**A small helical binder on the regulator GltC**

The surface that this binder covers on its target, the HTH-type transcriptional regulator GltC from Lachnospiraceae, is mostly nonpolar. Helices, strands and loops supply leucine, valine, methionine and phenylalanine side chains, with several lysines and exposed backbone groups among them. The binder is a minibinder of 77 residues. The structures here are computed, and so are the verdicts on binding: none is a measured affinity, and whether any design really binds is unknown.

Target sequence: MDLHKMQYFKDVYELNSFTKAANKNFVYQSAVTQQIASIEKELGVLLFEREHGKITHTQAGKIFYQECRDILDEYEHVLEEIKNHSSHKVQIQKKLKIGFSGVMENNFIMLINEYMRRYPEVRIDFIEGSYMSLCEKLVSQEIDIIFGVACELENIPGKVWKVLFTENQKILLSRMNELAEKDVLSMDELGSQTLIVPSKDMMPSCHKKGMQLCKKTKYRMNIDFVDSFEAVKMKVASNQGITFVMNSFKTYDYDSFKKVRFCDIHFVCTLGITYLKNNKNRLIDNFSKILD

Starting binder sequence: SKKTMTYEELNKLMDKLLDAETPEEVKKALYGVPEDVADDPVVQSMRKILEKYGGEDGVNLVYLFLFMYFMFFGFFS

Here is the predicted structure of the unmutated complex.
Amino acid sequence: MDLHKMQYFKDVYELNSFTKAANKNFVYQSAVTQQIASIEKELGVLLFEREHGKITHTQAGKIFYQECRDILDEYEHVLEEIKNHSSHKVQIQKKLKIGFSGVMENNFIMLINEYMRRYPEVRIDFIEGSYMSLCEKLVSQEIDIIFGVACELENIPGKVWKVLFTENQKILLSRMNELAEKDVLSMDELGSQTLIVPSKDMMPSCHKKGMQLCKKTKYRMNIDFVDSFEAVKMKVASNQGITFVMNSFKTYDYDSFKKVRFCDIHFVCTLGITYLKNNKNRLIDNFSKILD
Amino acid sequence: SKKTMTYEELNKLMDKLLDAETPEEVKKALYGVPEDVADDPVVQSMRKILEKYGGEDGVNLVYLFLFMYFMFFGFFS
Repeated sequence: MDLHKMQYFKDVYELNSFTKAANKNFVYQSAVTQQIASIEKELGVLLFEREHGKITHTQAGKIFYQECRDILDEYEHVLEEIKNHSSHKVQIQKKLKIGFSGVMENNFIMLINEYMRRYPEVRIDFIEGSYMSLCEKLVSQEIDIIFGVACELENIPGKVWKVLFTENQKILLSRMNELAEKDVLSMDELGSQTLIVPSKDMMPSCHKKGMQLCKKTKYRMNIDFVDSFEAVKMKVASNQGITFVMNSFKTYDYDSFKKVRFCDIHFVCTLGITYLKNNKNRLIDNFSKILD
Repeated sequence: SKKTMTYEELNKLMDKLLDAETPEEVKKALYGVPEDVADDPVVQSMRKILEKYGGEDGVNLVYLFLFMYFMFFGFFS
């Protein structure tokens, strides 16, 4: 077992392809295949399986991936420490990988700008995906954090939620909607509307709790789940329903949309980061320092 | 120092609110939140709703607020 074998394994795991891993490492696929086979022989277990023409990860493969990442990251950290200590500054940028779904919120972008101002040596990679996909990547540590609302990661111990900021919500509706003349909507006025939600892939636990809460009210809303936020905008613009947006939400067609308040009170949302306590990437800790 | 609720604390509060059958039980759950997380923006929003509307109307708005809060995943998740 050596660091080169671990690197090949890590790349096959992340790319789900022996060919792509070989290309990344500038070697033939046969070299990567031989190195993976060598690891499996040494460990006495399979790390990958082929099912229906796809590469899948065994349970042993998932465990080994997390350990390989930790070992490779620690090796890289040691080399950086030695280079910096010798007064030869080789700027090896550390990565912080941030997952998100949909549209990045403006206050989060401002926070990222402050992060990079204080920590200019850090590279921040943004990975867009469905919420379910991002949760899988968080568990495998392919990403370090998920930006968004609080989420329940079922059967995953040691998850951490950190609030970064709050925003007020507003109702987004078509100017053709009869309610567009109002500055504030009442609860009764909301109940006659269809709510458009870009949440086809919402976490089952969050969907379940949301629907249970809806049943607790005396008002029943018709809910239309759609595949994307772009689909939400199109349905709202065509007066097929209403949705909720953050007050900072920008529209590119002001003639089609109007934002209105709901029940003369501030309906907040909390936005923040979700990460695993056992993630050794110390760049996550810098968010706490910026908020202090 | 101010604290926000952890995942565990948020879920425990949501379960209490889902199990509540009377406005008094909703109020008891919200004002029973530990003091060190009572300043959480979600807790404070629900308490302000109950203070303004009271009774069953306030309770209905608390549930609607939480429903909308969970639906927010659709814009940023």

In the starting design, binder helix 4 carries most of the contact. Its Leu64, Phe67, Met68, Met71 and Phe72 pack on nonpolar target residues, including Met187, Leu195, Val197 and Phe244. Helix 1 lies near target Lys209, Leu213 and Lys216, and helix 3 near target Asp264 and Ile265. Each variant below is built from the best design so far, and replaces it only if its predicted binding is better.

The first variant carries Met14Thr + Phe70Trp + Phe73Asp + Phe76Tyr. As a result of these substitutions, predicted affinity increases, and the variant becomes the best design so far. Thr14, on helix 1, packs on target Lys209 and Leu213, where Met14 had no steady contact. Trp70 keeps Phe70's contacts with Cys206, Lys209 and Leu213. Asp73 gives up Val149 and Cys206 but hydrogen-bonds to the backbone of Thr270, while Tyr76 touches the target only lightly. The pose also shifts, and binder Asp15 gains a salt bridge with Lys209. That pairing of opposite charges may help, but the four substitutions cannot be separated.

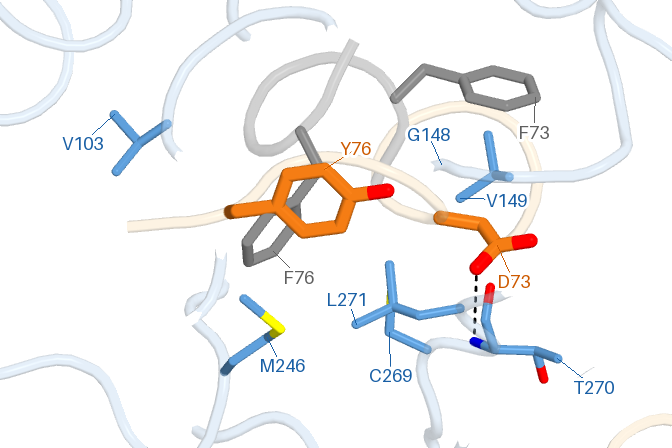
Phe76Tyr and Phe73Asp near target Val149, Met246 and Thr270, with the old side chains gray, the new ones orange and the target's residues blue. These views use one predicted model apiece and draw its polar contacts as dashes; the text goes by what most predictions agree on, which may be fewer bonds.

Next comes Leu18Tyr + Asn60Glu + Phe75Tyr. When introduced into this binder, the trio is predicted to impair binding to the target. Tyr18 loses Leu18's packing on target Leu213. Glu60 still bonds to the backbone of Lys218, but the residue's own backbone bond to Thr217 is gone. Tyr75, near the C-terminus, keeps Pro198 and adds Lys200 and Phe229. The lost nonpolar contact at Leu213 may contribute; the additions at position 75 evidently do not make up the difference.

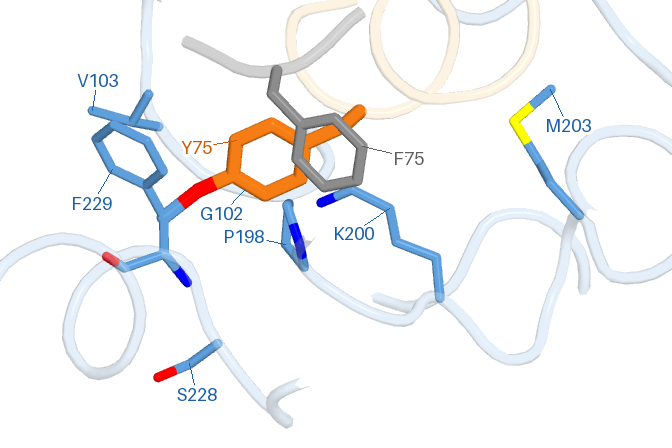
Phe75Tyr beside target Pro198, Lys200 and Phe229.

Two acidic residues change in Glu8Leu + Glu21Gln. This variant should bind the target less tightly than the best design so far, according to the prediction. Leu8 forms a backbone hydrogen bond to target Glu154, which Glu8 met only lightly, and Gln21 brushes Lys216. Elsewhere, Trp70 loses Cys206 and Asp73 loses its bond to Thr270. The contacts at the substituted positions do not explain the result.

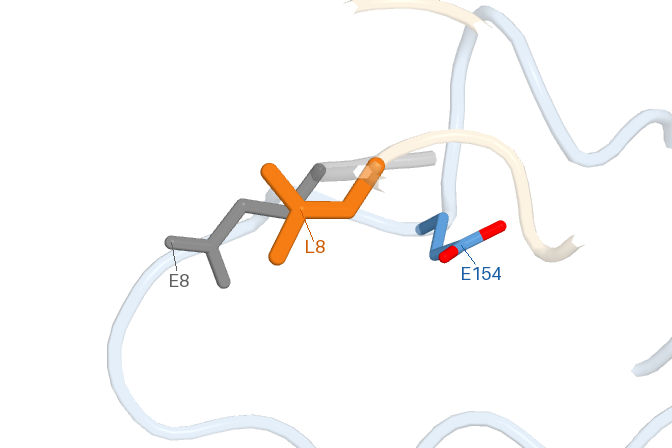
Glu8Leu beside target Glu154.

Helix 4 is altered again in Tyr69Lys + Phe72Tyr. Carrying both, the binder is probably stronger than the best design so far, by prediction, and it takes that place. Lys69 exchanges packing on target Phe267 for a hydrogen bond to the backbone of Val268. Tyr72 keeps Val197, Pro198 and Phe244, adds Thr243 and Phe267, and hydrogen-bonds to the backbone of Ile196. Tyrosine plausibly suits this site because it keeps an aromatic ring and adds a polar hydroxyl, though the two substitutions arrive together.

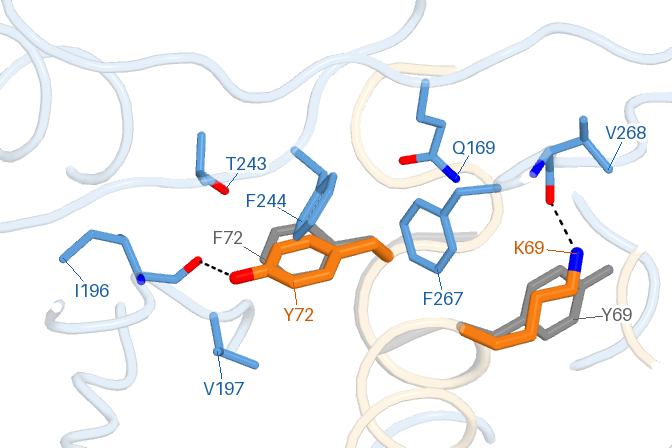
Phe72Tyr and Tyr69Lys near target Ile196, Val197, Phe244 and Val268.

The following variant combines Lys48Ile + Phe65Lys + Met71Gln + Phe75Tyr. Were the binder to take these on, the predicted result would be a loss of binding. Ile48 loses a slight contact with the target. Lys65 gains hydrogen bonds to Gln169 and the backbone of Val268 but leaves Met187 and Ile265. Gln71 keeps Val197 but not His207 or Gly210, and Tyr75 gives up Met202 and Val232 while gaining hydrogen bonds. The pose shifts too. Placing polar groups among nonpolar neighbors may be costly here.

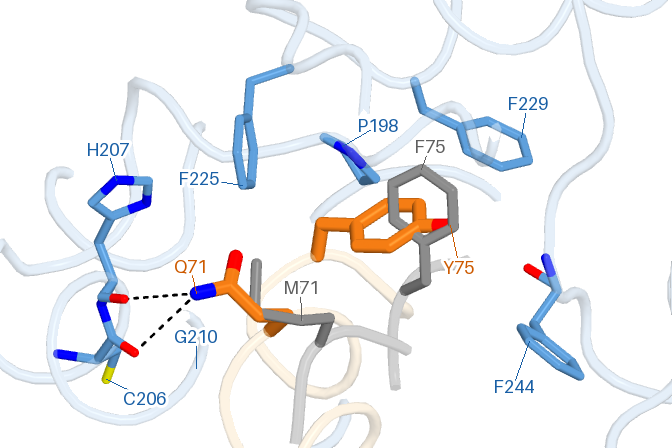
Phe75Tyr and Met71Gln near target Pro198, His207, Gly210 and Phe229.

Lys52Arg + Phe67Trp + Lys69Pro + Met71Ile comes next. As a result, predicted affinity decreases sharply. Arg52 forms a salt bridge with target Asp264, and Trp67 packs widely, on residues including Leu195, Leu213 and Met221. Ile71 loses His207, and Pro69 has no steady contact where Lys69 had bonded to the backbone of Val268. The pose shifts. Proline tends to disrupt helices, which may outweigh the gains, but no single substitution is isolated.

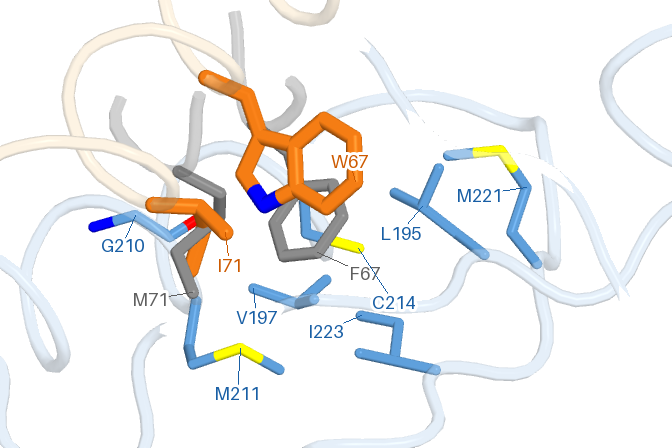
Phe67Trp and Met71Ile near target Val197, Gly210, Cys214 and Met221.

Four helix 4 residues change in Leu64Tyr + Phe67Val + Met68Phe + Lys69Arg. Introduced into this binder, they are predicted to impair binding to the target. Tyr64 keeps Leu64's contacts and adds a hydrogen bond to the backbone of Gly191. Val67 loses Val197, Gly210 and Ile223, though it gains Leu213 and Met221. Phe68 loses only Phe262, and Arg69 lacks Lys69's bond to Val268. Valine is smaller than phenylalanine and may fill the site less well.

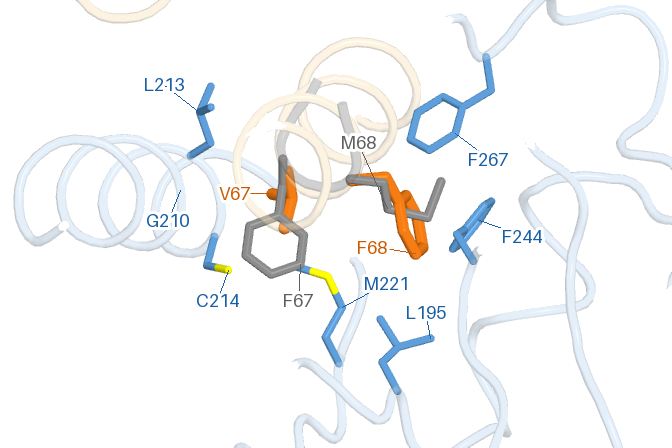
Met68Phe and Phe67Val near target Leu213, Cys214, Met221 and Phe244.

Thr14Tyr + Tyr72Leu follows. The variant should bind the target far less tightly than the best design so far, by prediction. Tyr14 keeps target Lys209 and Leu213 and adds hydrogen bonds, including one to Gln212, but neighboring Asp15 loses its salt bridge with Lys209. Leu72 retains Val197 and Phe244 yet loses Pro198, Thr243, Phe267 and the bond to Ile196. Leucine has neither an aromatic ring nor a hydroxyl, a likely part of the loss.

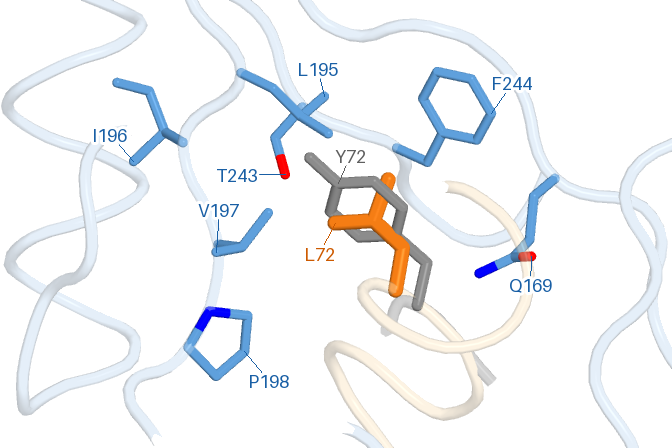
Tyr72Leu near target Ile196, Val197, Pro198 and Phe244.

In Phe65Tyr + Tyr72Asp, position 72 receives a charge. Carrying this pair, the binder is probably much weaker than the best design so far, again by prediction. Tyr65 keeps target Phe267 and bonds to the backbone of His266, but loses Met187 and Ile265. Asp72 hydrogen-bonds to Gln169 and packs only on Phe244. A short, charged side chain is probably a poor replacement for tyrosine in such nonpolar surroundings.

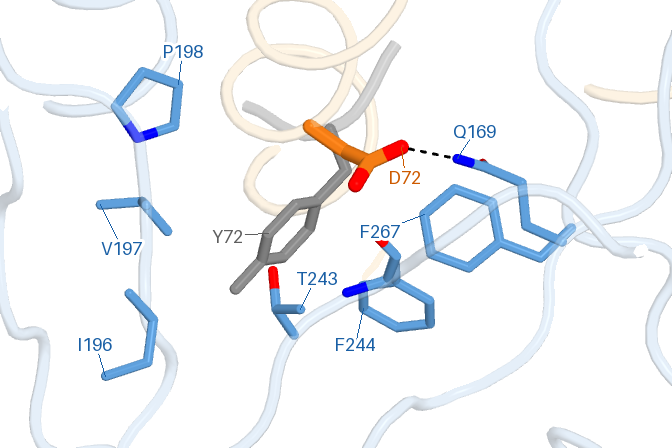
Tyr72Asp near target Gln169, Ile196, Val197 and Phe244.

The next variant is Leu18Val + Leu64His + Met68Asp. Were the binder to take these on, the predicted result would be a large loss of binding. Val18 drops target Gln212, and His64 drops Tyr219. Asp68 keeps Phe244 and Phe267 but loses Met187, Leu190, Leu195 and Phe262. A charge in this nonpolar cluster is a plausible cause, although the other two substitutions may share in it.

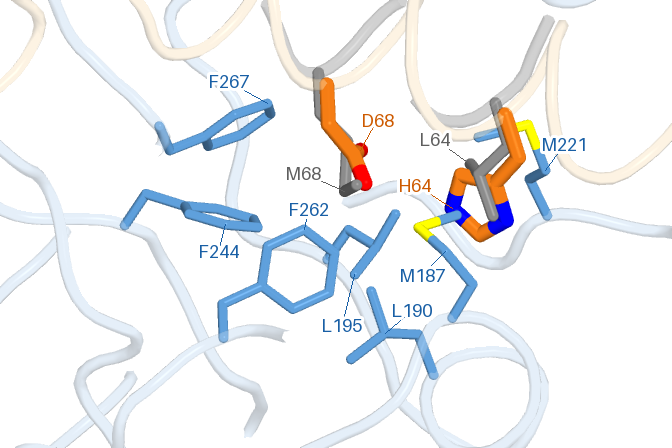
Met68Asp and Leu64His near target Met187, Leu195, Phe244 and Phe262.

Ala20Glu + Tyr72His + Phe75Glu places two new acids on the binder. As a result, predicted affinity decreases sharply. The model gives no trustworthy placement for this variant, so its new contacts cannot be described. Beforehand, the backbone of Ala20 bonds to target Lys216, Tyr72 makes the contacts already described, and Phe75 packs on Pro198, Met202, Phe229 and Val232. A charged Glu75 would probably fit poorly among those nonpolar residues.

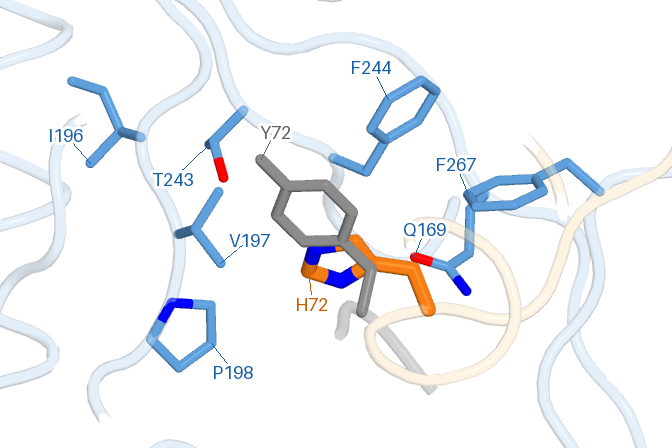
Tyr72His laid onto the earlier design's pose, near target Ile196, Val197, Thr243 and Phe244.

Thr4Leu + Glu8Lys + Leu64Phe changes both ends of the interface. Introduced into this binder, the three are predicted to improve binding to the target, and the variant becomes the best design so far. Leu4 packs on target Thr166, where Thr4 had no steady contact. Lys8, like Glu8, has none. Phe64 keeps Met187, Tyr219 and Met221 and adds Leu195. The larger aromatic side chain may cover this nonpolar area better, but its share of the gain is not isolated.

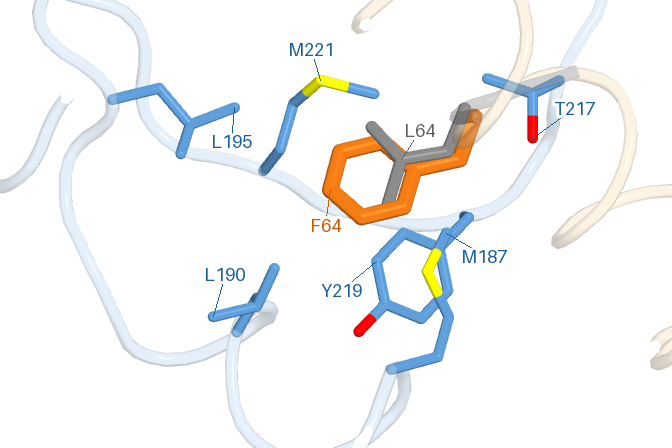
Leu64Phe near target Met187, Leu195, Tyr219 and Met221.

On helix 3, the next variant has Lys48Ile + Ile49Leu. It should bind the target about as well as the best design so far, by prediction, and does not replace it. Ile48 grazes target Asp264 just as Lys48 did. Leu49 keeps Ile265 and adds Met187. Isoleucine and leucine are similar in size and polarity, which fits the small effect.

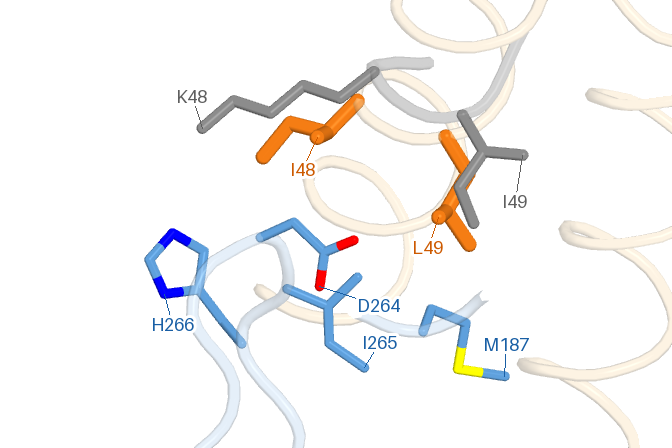
Ile49Leu and Lys48Ile near target Met187, Asp264 and Ile265.

Leu18Ile + Asn60Asp + Lys69Leu + Tyr76Trp follows. Carrying these, the binder is probably weaker than the best design so far, by prediction. Ile18 loses packing on target Lys216, while Asp60 keeps all of Asn60's contacts. Leu69 packs on Phe267 but cannot replace Lys69's hydrogen bond to Val268, a possible reason for the loss. Trp76 gains Phe229, Val232 and Val245, evidently without compensating.

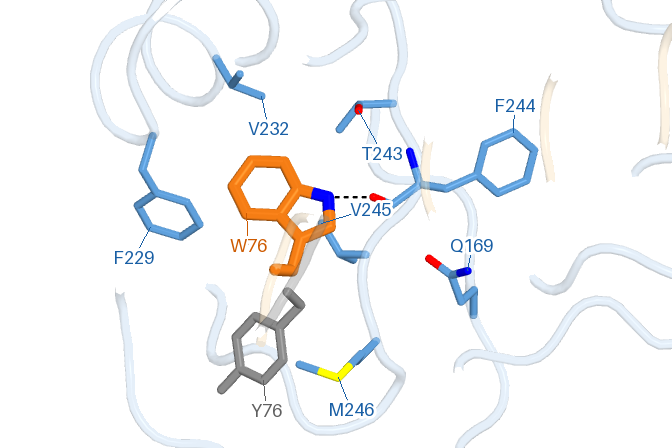
Tyr76Trp near target Phe229, Val232, Phe244 and Val245.

Another set is Leu17Trp + Tyr53Lys + Met68Gln + Gly74Met. Were the binder to take it on, the predicted result would be a large loss of binding. Trp17 and Lys53 give up slight contacts, while Met74 gains packing on target Cys151 and Cys206. Gln68 keeps Phe244 and adds Phe267 but loses Met187. Its polar amide may suit this nonpolar region poorly.

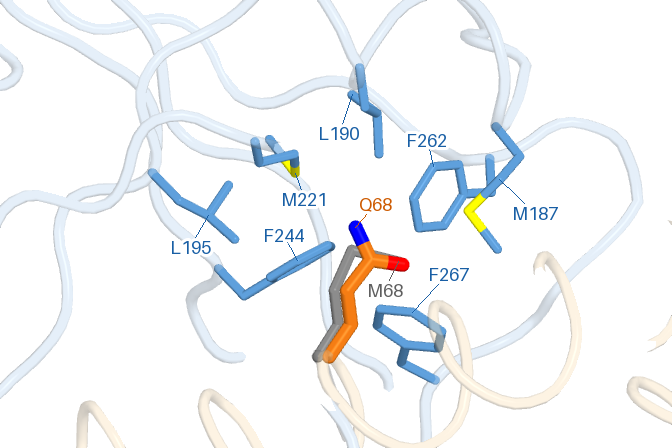
Met68Gln near target Met187, Leu195, Phe244 and Phe267.

Asn11Asp + Lys48Ile is a smaller change. As a result, predicted affinity holds, and the best design so far stays in place. Asp11 replaces Asn11's hydrogen bond to target Lys209 with a salt bridge, and Ile48 makes only light contact with Asp264 and Ile265. One polar contact with Lys209 has replaced another, which may be why little changes.

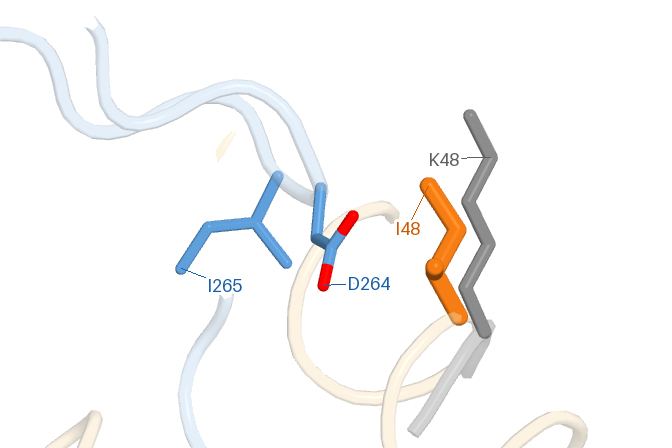
Lys48Ile near target Asp264 and Ile265.

The last variant is Asp15Lys + Leu17Phe + Ile49Thr + Tyr76Phe. Introduced into this binder, the four are predicted to have almost no effect on binding to the target, so the best design so far remains. Lys15 loses the salt bridge with target Lys209, as expected for two positive charges. Phe17 still makes slight contact, and Thr49 leaves Ile265. Phe76 gains Gly148, Met246 and Leu271, and this nonpolar packing may offset the losses.

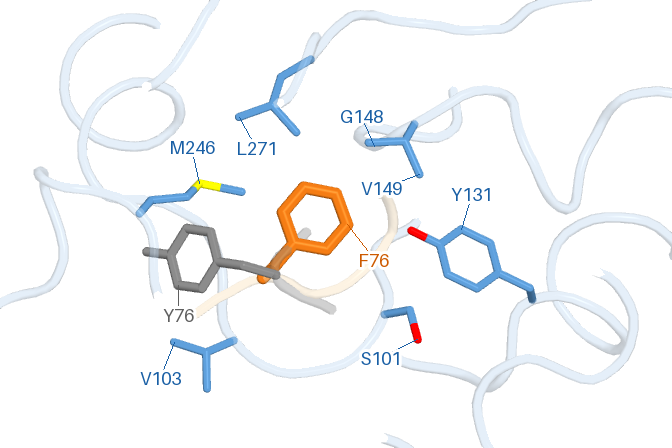
Tyr76Phe near target Gly148, Met246 and Leu271.

The overall best is therefore the variant with Thr4Leu + Glu8Lys + Leu64Phe, built on the two earlier improvements. Its binding is predicted to be far better than the starting design's.

Final binder sequence: SKKLMTYKELNKLTDKLLDAETPEEVKKALYGVPEDVADDPVVQSMRKILEKYGGEDGVNLVYFFLFMKWMYDGFYS

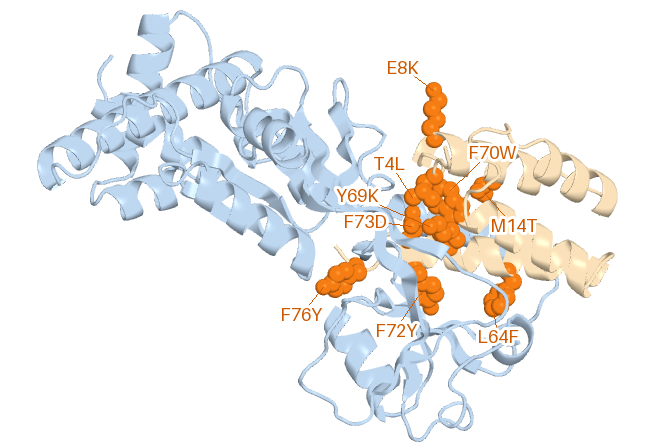
The whole final complex, with the target pale blue, the binder pale orange and the side chains that differ from the start shown as orange spheres.

What this target wants from a binder, so far as the predictions show, is a helix with a broad nonpolar face and a few well-placed polar groups. Position 72 favors tyrosine, which packs near target Val197 and Phe244 and bonds to the backbone of Ile196; leucine, aspartate and histidine there all occur in much weaker variants. Position 64 favors phenylalanine near Met187 and Leu195, and position 68 favors methionine, with aspartate and glutamine best avoided. Phenylalanine is the safer choice at 65, 67 and 75, as is methionine at 71. Lysine at 69 can reach the backbone of Val268; proline, arginine and leucine there all accompany losses. On helix 1, leucine at 18 is favored over tyrosine, valine or isoleucine.

Positions 11, 48 and 49 look more tolerant, and the salt bridge from Asp15 to target Lys209 seems dispensable in at least one combination. Most of these substitutions were tried in groups, so the preferences are guides rather than isolated effects. Above all, the predictions favor keeping charge out of the nonpolar center and judging a new contact by what it displaces.